The target is a BLUF domain-containing protein from Sphingomonas.

Target sequence: MIRFDGVVMSLMSLLYISSSTMTVEDAPYEVARIAAASRAHNPTVDITGALLFTGTHFAQILEGEEEAVDALLAKLHADPRHRDLQVVQRGPIAMRRCAGWNMAYSGSSTGVASYVMRVLDAADDEARAKAAKALANLMVEFVG

Starting minibinder sequence: SDEEALEIALRAAAARGIEDAEVSRFAFRDPDTGELVRVYLLRFEGRVYAVIYPEGEEPEVVELHRPR

Predicted structure:
Amino acid sequence: MIRFDGVVMSLMSLLYISSSTMTVEDAPYEVARIAAASRAHNPTVDITGALLFTGTHFAQILEGEEEAVDALLAKLHADPRHRDLQVVQRGPIAMRRCAGWNMAYSGSSTGVASYVMRVLDAADDEARAKAAKALANLMVEFVG
Amino acid sequence: SDEEALEIALRAAAARGIEDAEVSRFAFRDPDTGELVRVYLLRFEGRVYAVIYPEGEEPEVVELHRPR
């Protein structure tokens, strides 16, 4: 956290889930391109995090200064490779959980996919918050 | 037990040819079912794998996209 002229510039974390619009045929190529672009760009704006792709859904953790994270989120909303972006967790954090930005997972494991689906299928806000925390913990461990 | 779960997870990995890996352990409770989910990260020959092992289910071995 950096202070400047009495204004606290807070570190924030955000987790979103979105539905892929990509065909099965195109997805491996496009996911590799997304990962490469993110790995090149996110350090230039001091964003760390993790991306997960299940074959049908994306989940991503973004950590950084609030303005930088919100600017990236706006670009993500406009990206046609996914739709229905839902921010499922957002708030200030004392320290980053991710050392850099990395692809956590890309694959077809039903076990991994279930972590995403449990957030989307949660019956209420309390269940969704718990499921989102479990998903975030998995993603952080995957990128180490 | 934690020891039994580790043995089962390592056997699942060995079936894929992943042996003598450096192992890291963590776990969390599934928020919907309350079941314990164990995850073992295995570093093997410059690659990283995860064994995802919900209590009472079969372990699943996946390869992670972590840069090395």

All structures and effects on binding described here are computed, not measured: each verdict reflects how a structure prediction model judges the interface.

What does R66H do in the loop at the binder's tail? It ranks higher than the starting design and becomes the incumbent, the design that the next edit builds on. Arginine donates a hydrogen bond to the backbone of target F142; histidine keeps that bond and also rests against target V143. Elsewhere, binder V39 gains contact with target E141 and F142, while binder E60 loses a hydrogen bond to the backbone of target G111. A compact ring that can still donate a hydrogen bond may fit this end of the target better than a long, flexible chain.

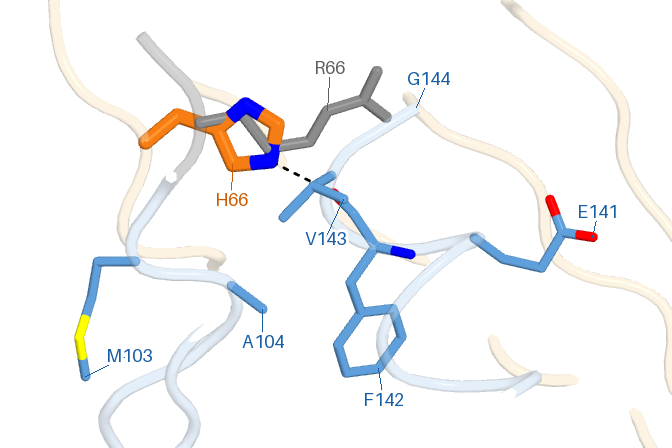
R66H near target F142, V143 and G144, with the old side chain in gray, the new one in orange and target residues in blue. Only one of the repeated predictions is pictured each time, with dashes for its possible hydrogen bonds; the text counts only contacts that most of the models share.

How does L41M fare in the binder's second strand? It ranks far lower, so L41 stays. Leucine lies against target G144, whereas with methionine the model finds no reliable placement for the binder. Both side chains are hydrophobic, so the difference may lie in shape: leucine is branched and compact, methionine longer and more flexible.

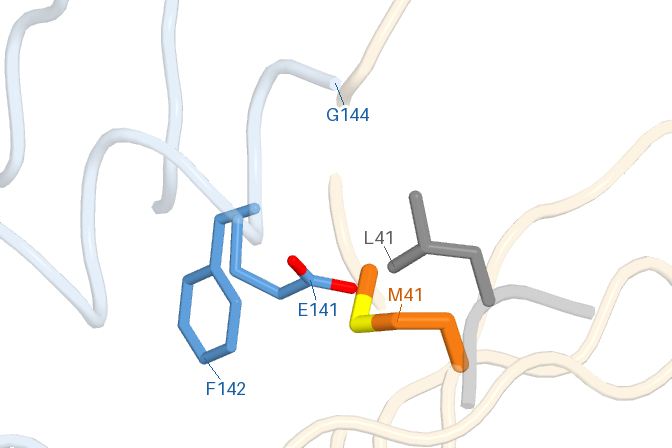
L41M beside target E141, F142 and G144.

What happens with A15E, in the binder's helix? The edit is predicted to impair binding severely and is dropped. A15 has no consistent contact with the target, yet the variant's docking becomes uncertain. The interface offers no explanation, though a larger, charged side chain could disturb the binder's own fold.

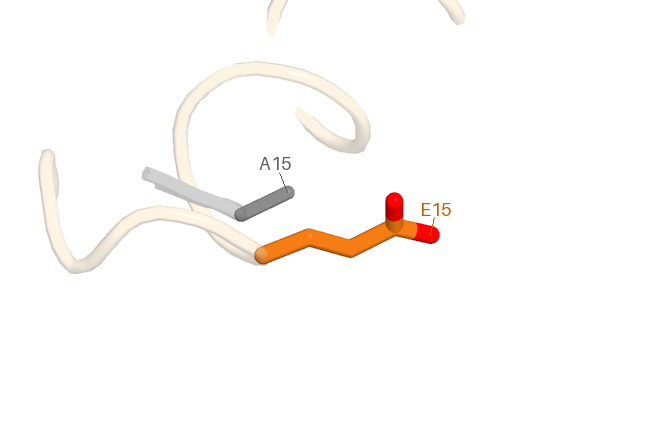
A15E, with no target residue close enough to draw.

And P67K, near the end of the chain? This round ranks well below the incumbent, which keeps its proline. P67 sits against target R39 and N102, and the lysine variant has no trustworthy bound structure. Proline restricts the backbone, so replacing it may loosen the tail. A positive charge near R39 could add to the cost.

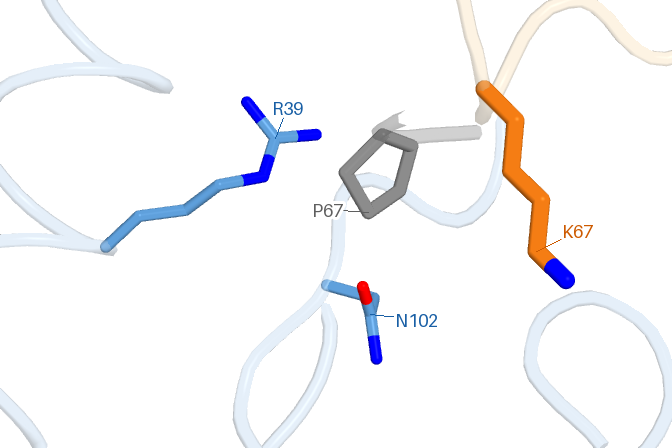
P67K with target R39 and N102.

What is the effect of V62A in the fourth strand? It is predicted to be very harmful and is not kept. Valine presses against the aromatic side chain of target Y105, and with alanine the complex can no longer be modelled with confidence. Trimming the side chain to a methyl group probably sacrifices that hydrophobic contact, along with valine's preference for strand geometry.

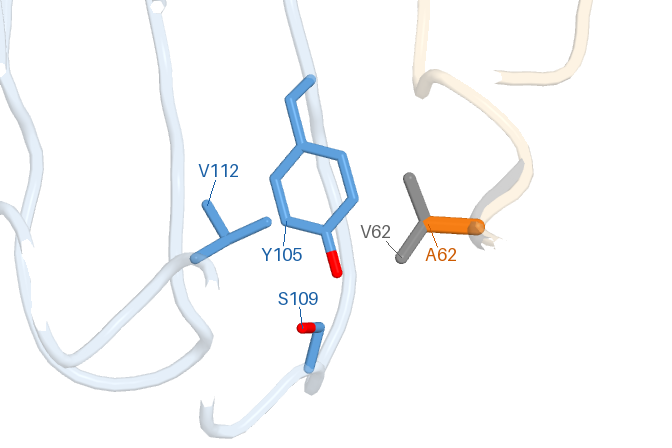
V62A laid onto the earlier design's pose, with target Y105, S109 and V112.

How does the helix respond to L10R? The variant ranks much lower, and leucine remains. L10 makes no lasting contact with the target, so the contacts cannot say why the arginine variant lacks a convincing binding mode. As with A15E, putting a charge in place of a nonpolar helix residue may act through the binder's own structure.

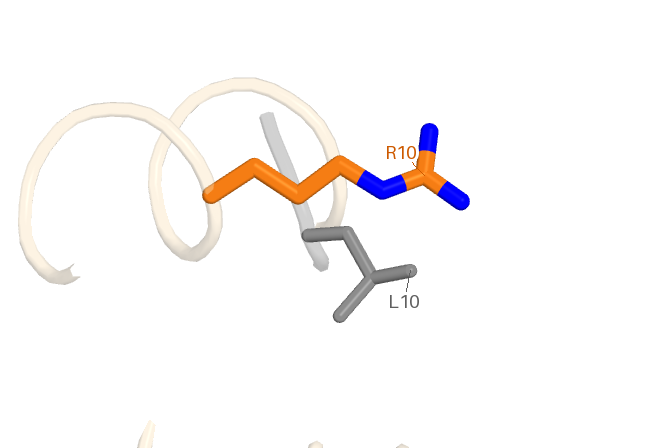
L10R, with no target residue within drawing range.

What comes of E60R, a charge reversal in the fourth strand? It ranks lower, so E60 is retained. Glutamate accepts a hydrogen bond from target S109. In the variant the binder docks differently, and the arginine lies against target Y29 instead. Arginine's side chain cannot play the acceptor's role, which suggests that the bond to S109 helps hold the original arrangement.

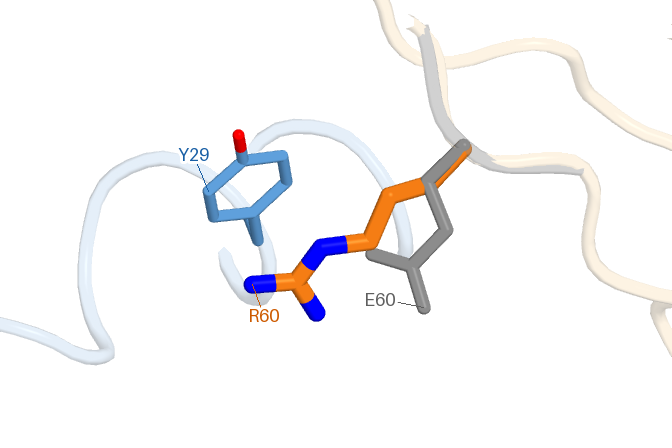
E60R with target Y29, the old binder laid onto the new pose.

Where does E63D land, further along the same strand? It ranks far below the incumbent and is discarded. E63 only grazes target Y105, but the aspartate variant has no dependable placement. The charge is unchanged, and so faint a contact hardly accounts for the result. Aspartate is generally a poorer strand former, so it may unsettle the stretch that presents binder V62 and L64 to the target.

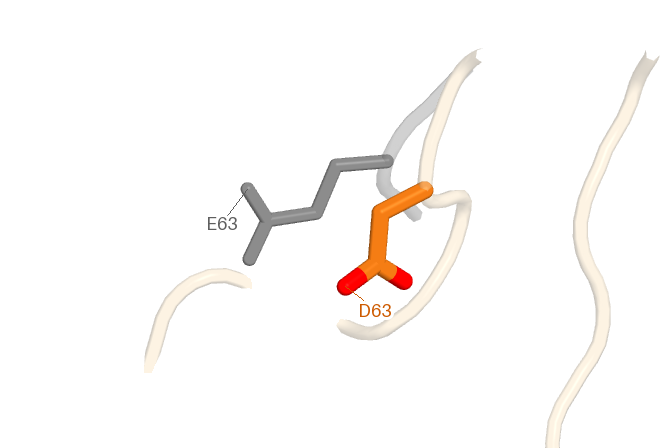
E63D, with no target residue near enough to show.

What about A27K, in the first strand? The prediction is that it badly impairs binding, and A27 stays. Alanine just brushes target E141, and with lysine the model cannot settle on a bound arrangement. A positive charge might seem a good match for a nearby glutamate, but proximity does not guarantee a salt bridge. The contacts leave the cause open.

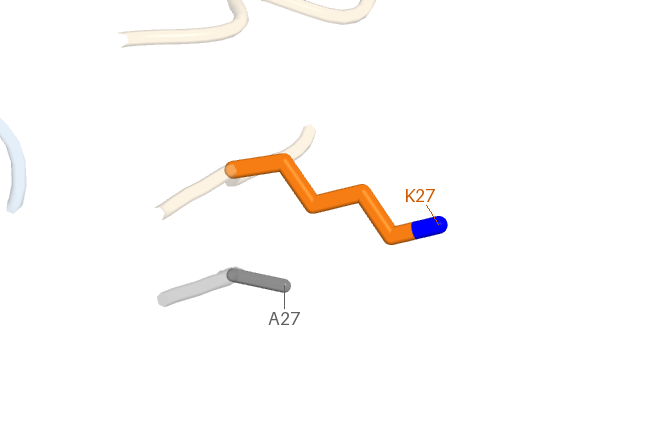
A27K, shown without target residues because none is close enough.

What does H65M do in the tail loop? It is predicted to improve binding, and the new incumbent carries it together with R66H. Histidine lies against target M103, Y105 and S106. Methionine keeps those contacts, and its backbone now forms a hydrogen bond with the backbone of target A104. The side chain takes no direct part in that bond, but a flexible, nonpolar residue may nestle against M103 and Y105 in a way that lets the two backbones approach.

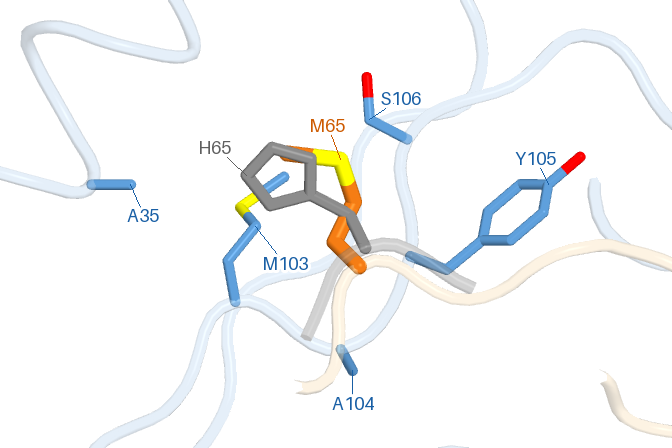
H65M among target M103, A104, Y105 and S106.

How does H66Y compare, next door? It ranks lower, so H66 is carried on. In the current incumbent, histidine touches target V143 and hydrogen-bonds to its backbone. Tyrosine gives up both interactions and leans on target N102, while binder D32 picks up contact with target R118. Arginine and histidine each reach the backbone at the target's C-terminal end; the larger tyrosine ring seems to have the wrong geometry to do so.

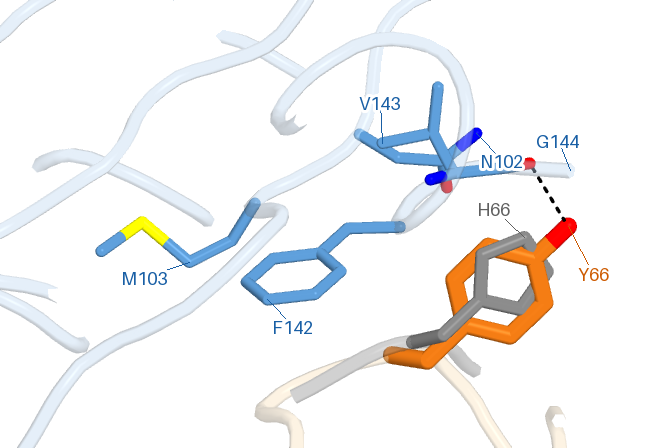
H66Y with target N102, F142 and V143.

What follows from P31A, in the loop after the first strand? The edit is predicted to be highly harmful, and proline is kept. P31 fits against K130, K133 and A134 on a target helix, whereas the alanine variant cannot be docked reliably. The ring probably both stiffens the loop and offers a nonpolar surface to A134 and the hydrocarbon stems of the lysines. Alanine would do less of either.

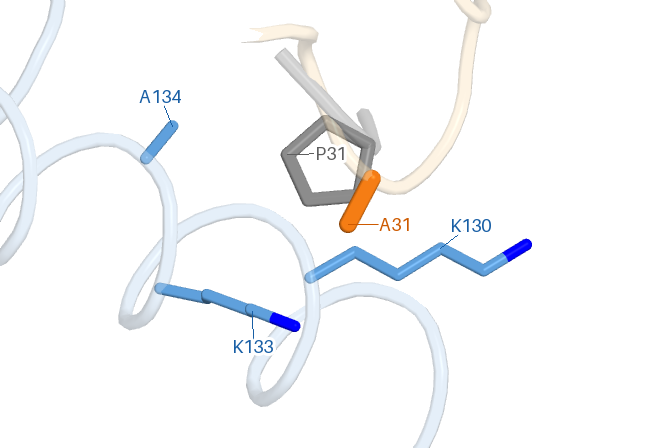
P31A overlaid on the earlier design's pose, with target K130, K133 and A134.

What does E60A give? It ranks far lower and is set aside. Alanine has no side-chain group to replace glutamate's hydrogen bond to target S109, and the binder's position becomes uncertain. Neither reversing the charge nor removing it matches glutamate, which supports the inference that an acceptor is useful here.

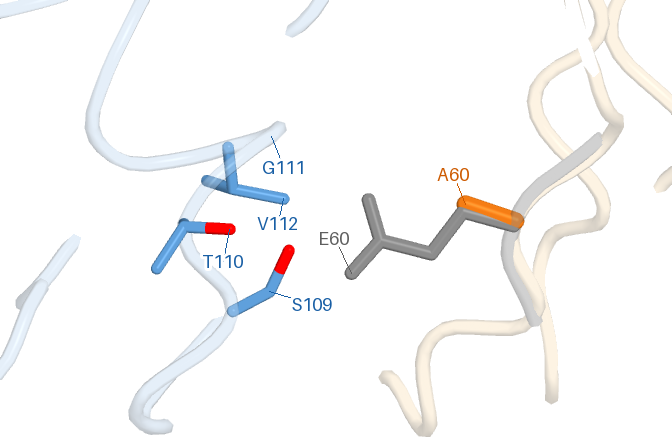
E60A placed on the earlier design's pose, with target S109, T110, G111 and V112.

How does F28I perform in the first strand? Binding is predicted to be greatly impaired, so F28 remains. Phenylalanine spreads across N137, L138 and E141 on the target helix, and isoleucine yields no credible complex. Isoleucine is hydrophobic and well suited to strands, so what is missing is probably the reach and flat face of the aromatic ring.

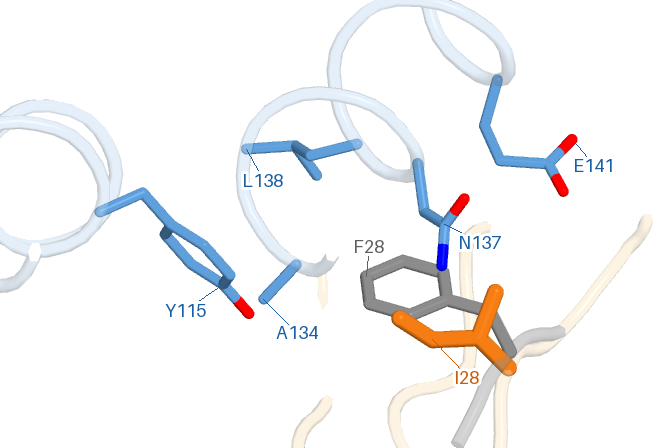
F28I superimposed on the earlier design's pose, with target Y115, A134, N137, L138 and E141.

What is the verdict on P67M? It ranks below the incumbent, and P67 stays. By this round proline only lightly touches target R39 and N102, and methionine keeps just a faint contact with N102. Since an uncharged replacement also loses ground, charge is unlikely to be the whole story behind P67K. Proline's restraint on the backbone would fit both results.

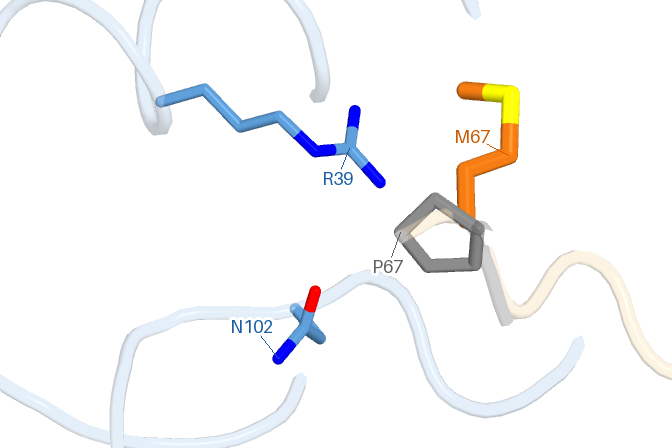
P67M next to target R39 and N102.

How does F26L turn out, in the first strand? It ranks much lower and is not carried forward. F26 rests against target E141, and with leucine no binding mode is predicted with confidence. A broad ring may cover the nonpolar stem of that glutamate better than leucine can. As at binder position 28, hydrophobicity alone appears insufficient.

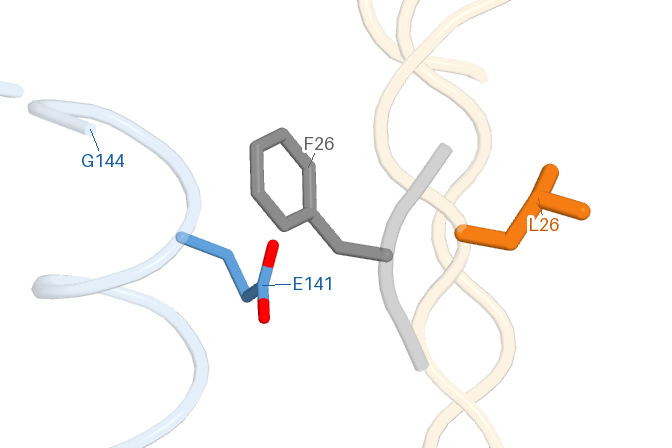
F26L with target E141 and G144.

What happens with D32F, in the loop beside binder P31? It is predicted to improve binding greatly and joins R66H and H65M in the incumbent. Aspartate forms a salt bridge with target R118 and touches target K130 and A131. Phenylalanine gives up the salt bridge but lies against all of these residues and reaches target A127 too. Although the patch carries positive charges, its alanines and the long stems of arginine and lysine offer plenty of nonpolar surface. Covering that surface is plausibly worth more than an exposed ion pair, especially as binder D30 pairs with R118 in the resulting design.

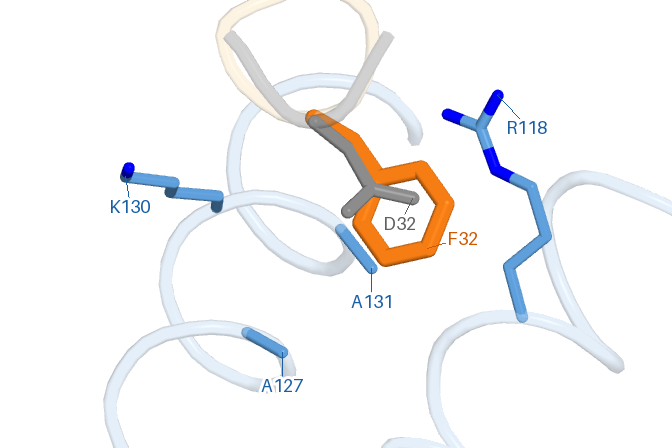
D32F with target R118, A127, K130 and A131.

How does L41M fare on this updated incumbent? It again ranks far lower, and leucine is retained. L41 now only skims target E141, F142 and G144. Methionine makes firmer contact with F142, but binder V39 loses touch with target E141, binder I52 loses target L138, and the backbone hydrogen bond between binder M65 and target A104 disappears. Both attempts suggest that methionine disturbs how the binder's sheet sits on the target, at a cost that outweighs any local gain.

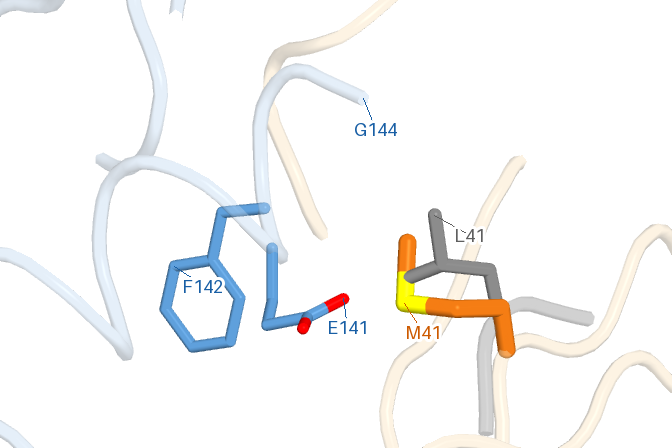
L41M in the updated design, with target E141, F142 and G144.

The best design overall carries R66H, H65M and D32F. It ranks far higher than the start, and its interface is predicted with confidence.

Final sequence: SDEEALEIALRAAAARGIEDAEVSRFAFRDPFTGELVRVYLLRFEGRVYAVIYPEGEEPEVVELMHPR

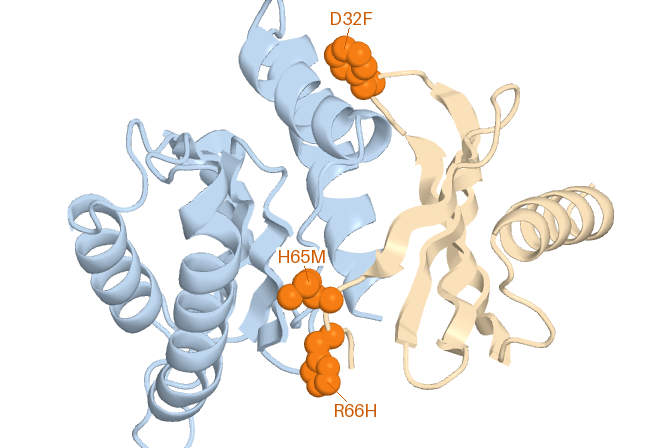
The whole final complex, with the target in pale blue, the binder in pale orange and the side chains that differ from the start as orange spheres.

The predictions favor a binder that lays a largely hydrophobic sheet over the target's C-terminal helix. Aromatic rings are preferred at binder F26 and F28, which between them cover target A134, N137, L138 and E141. Binder V39, A50, I52 and L64 add nonpolar contacts around target L138, E141 and F142, and leucine is preferred to methionine at binder position 41. In the loop, a rigid P31 and an aromatic F32 suit the target surface from A127 to A134, with binder D30 supplying a salt bridge to target R118.

Along the target's M103 to S109 loop, the predictions favor a hydrogen-bond acceptor at binder E60 facing target S109, nonpolar bulk at binder V62 against target Y105, and methionine at binder position 65, whose backbone pairs with target A104. Histidine ranks best of the residues tried at binder position 66, and proline at 67, though neither is a steady contact in the final model. The changes to avoid are shrinking the contact side chains, swapping the aromatic rings for aliphatic groups, replacing P31 or P67, shortening E63, and placing the tested charges at binder positions 10, 15 or 27, which are predicted to be costly despite little or no contact with the target.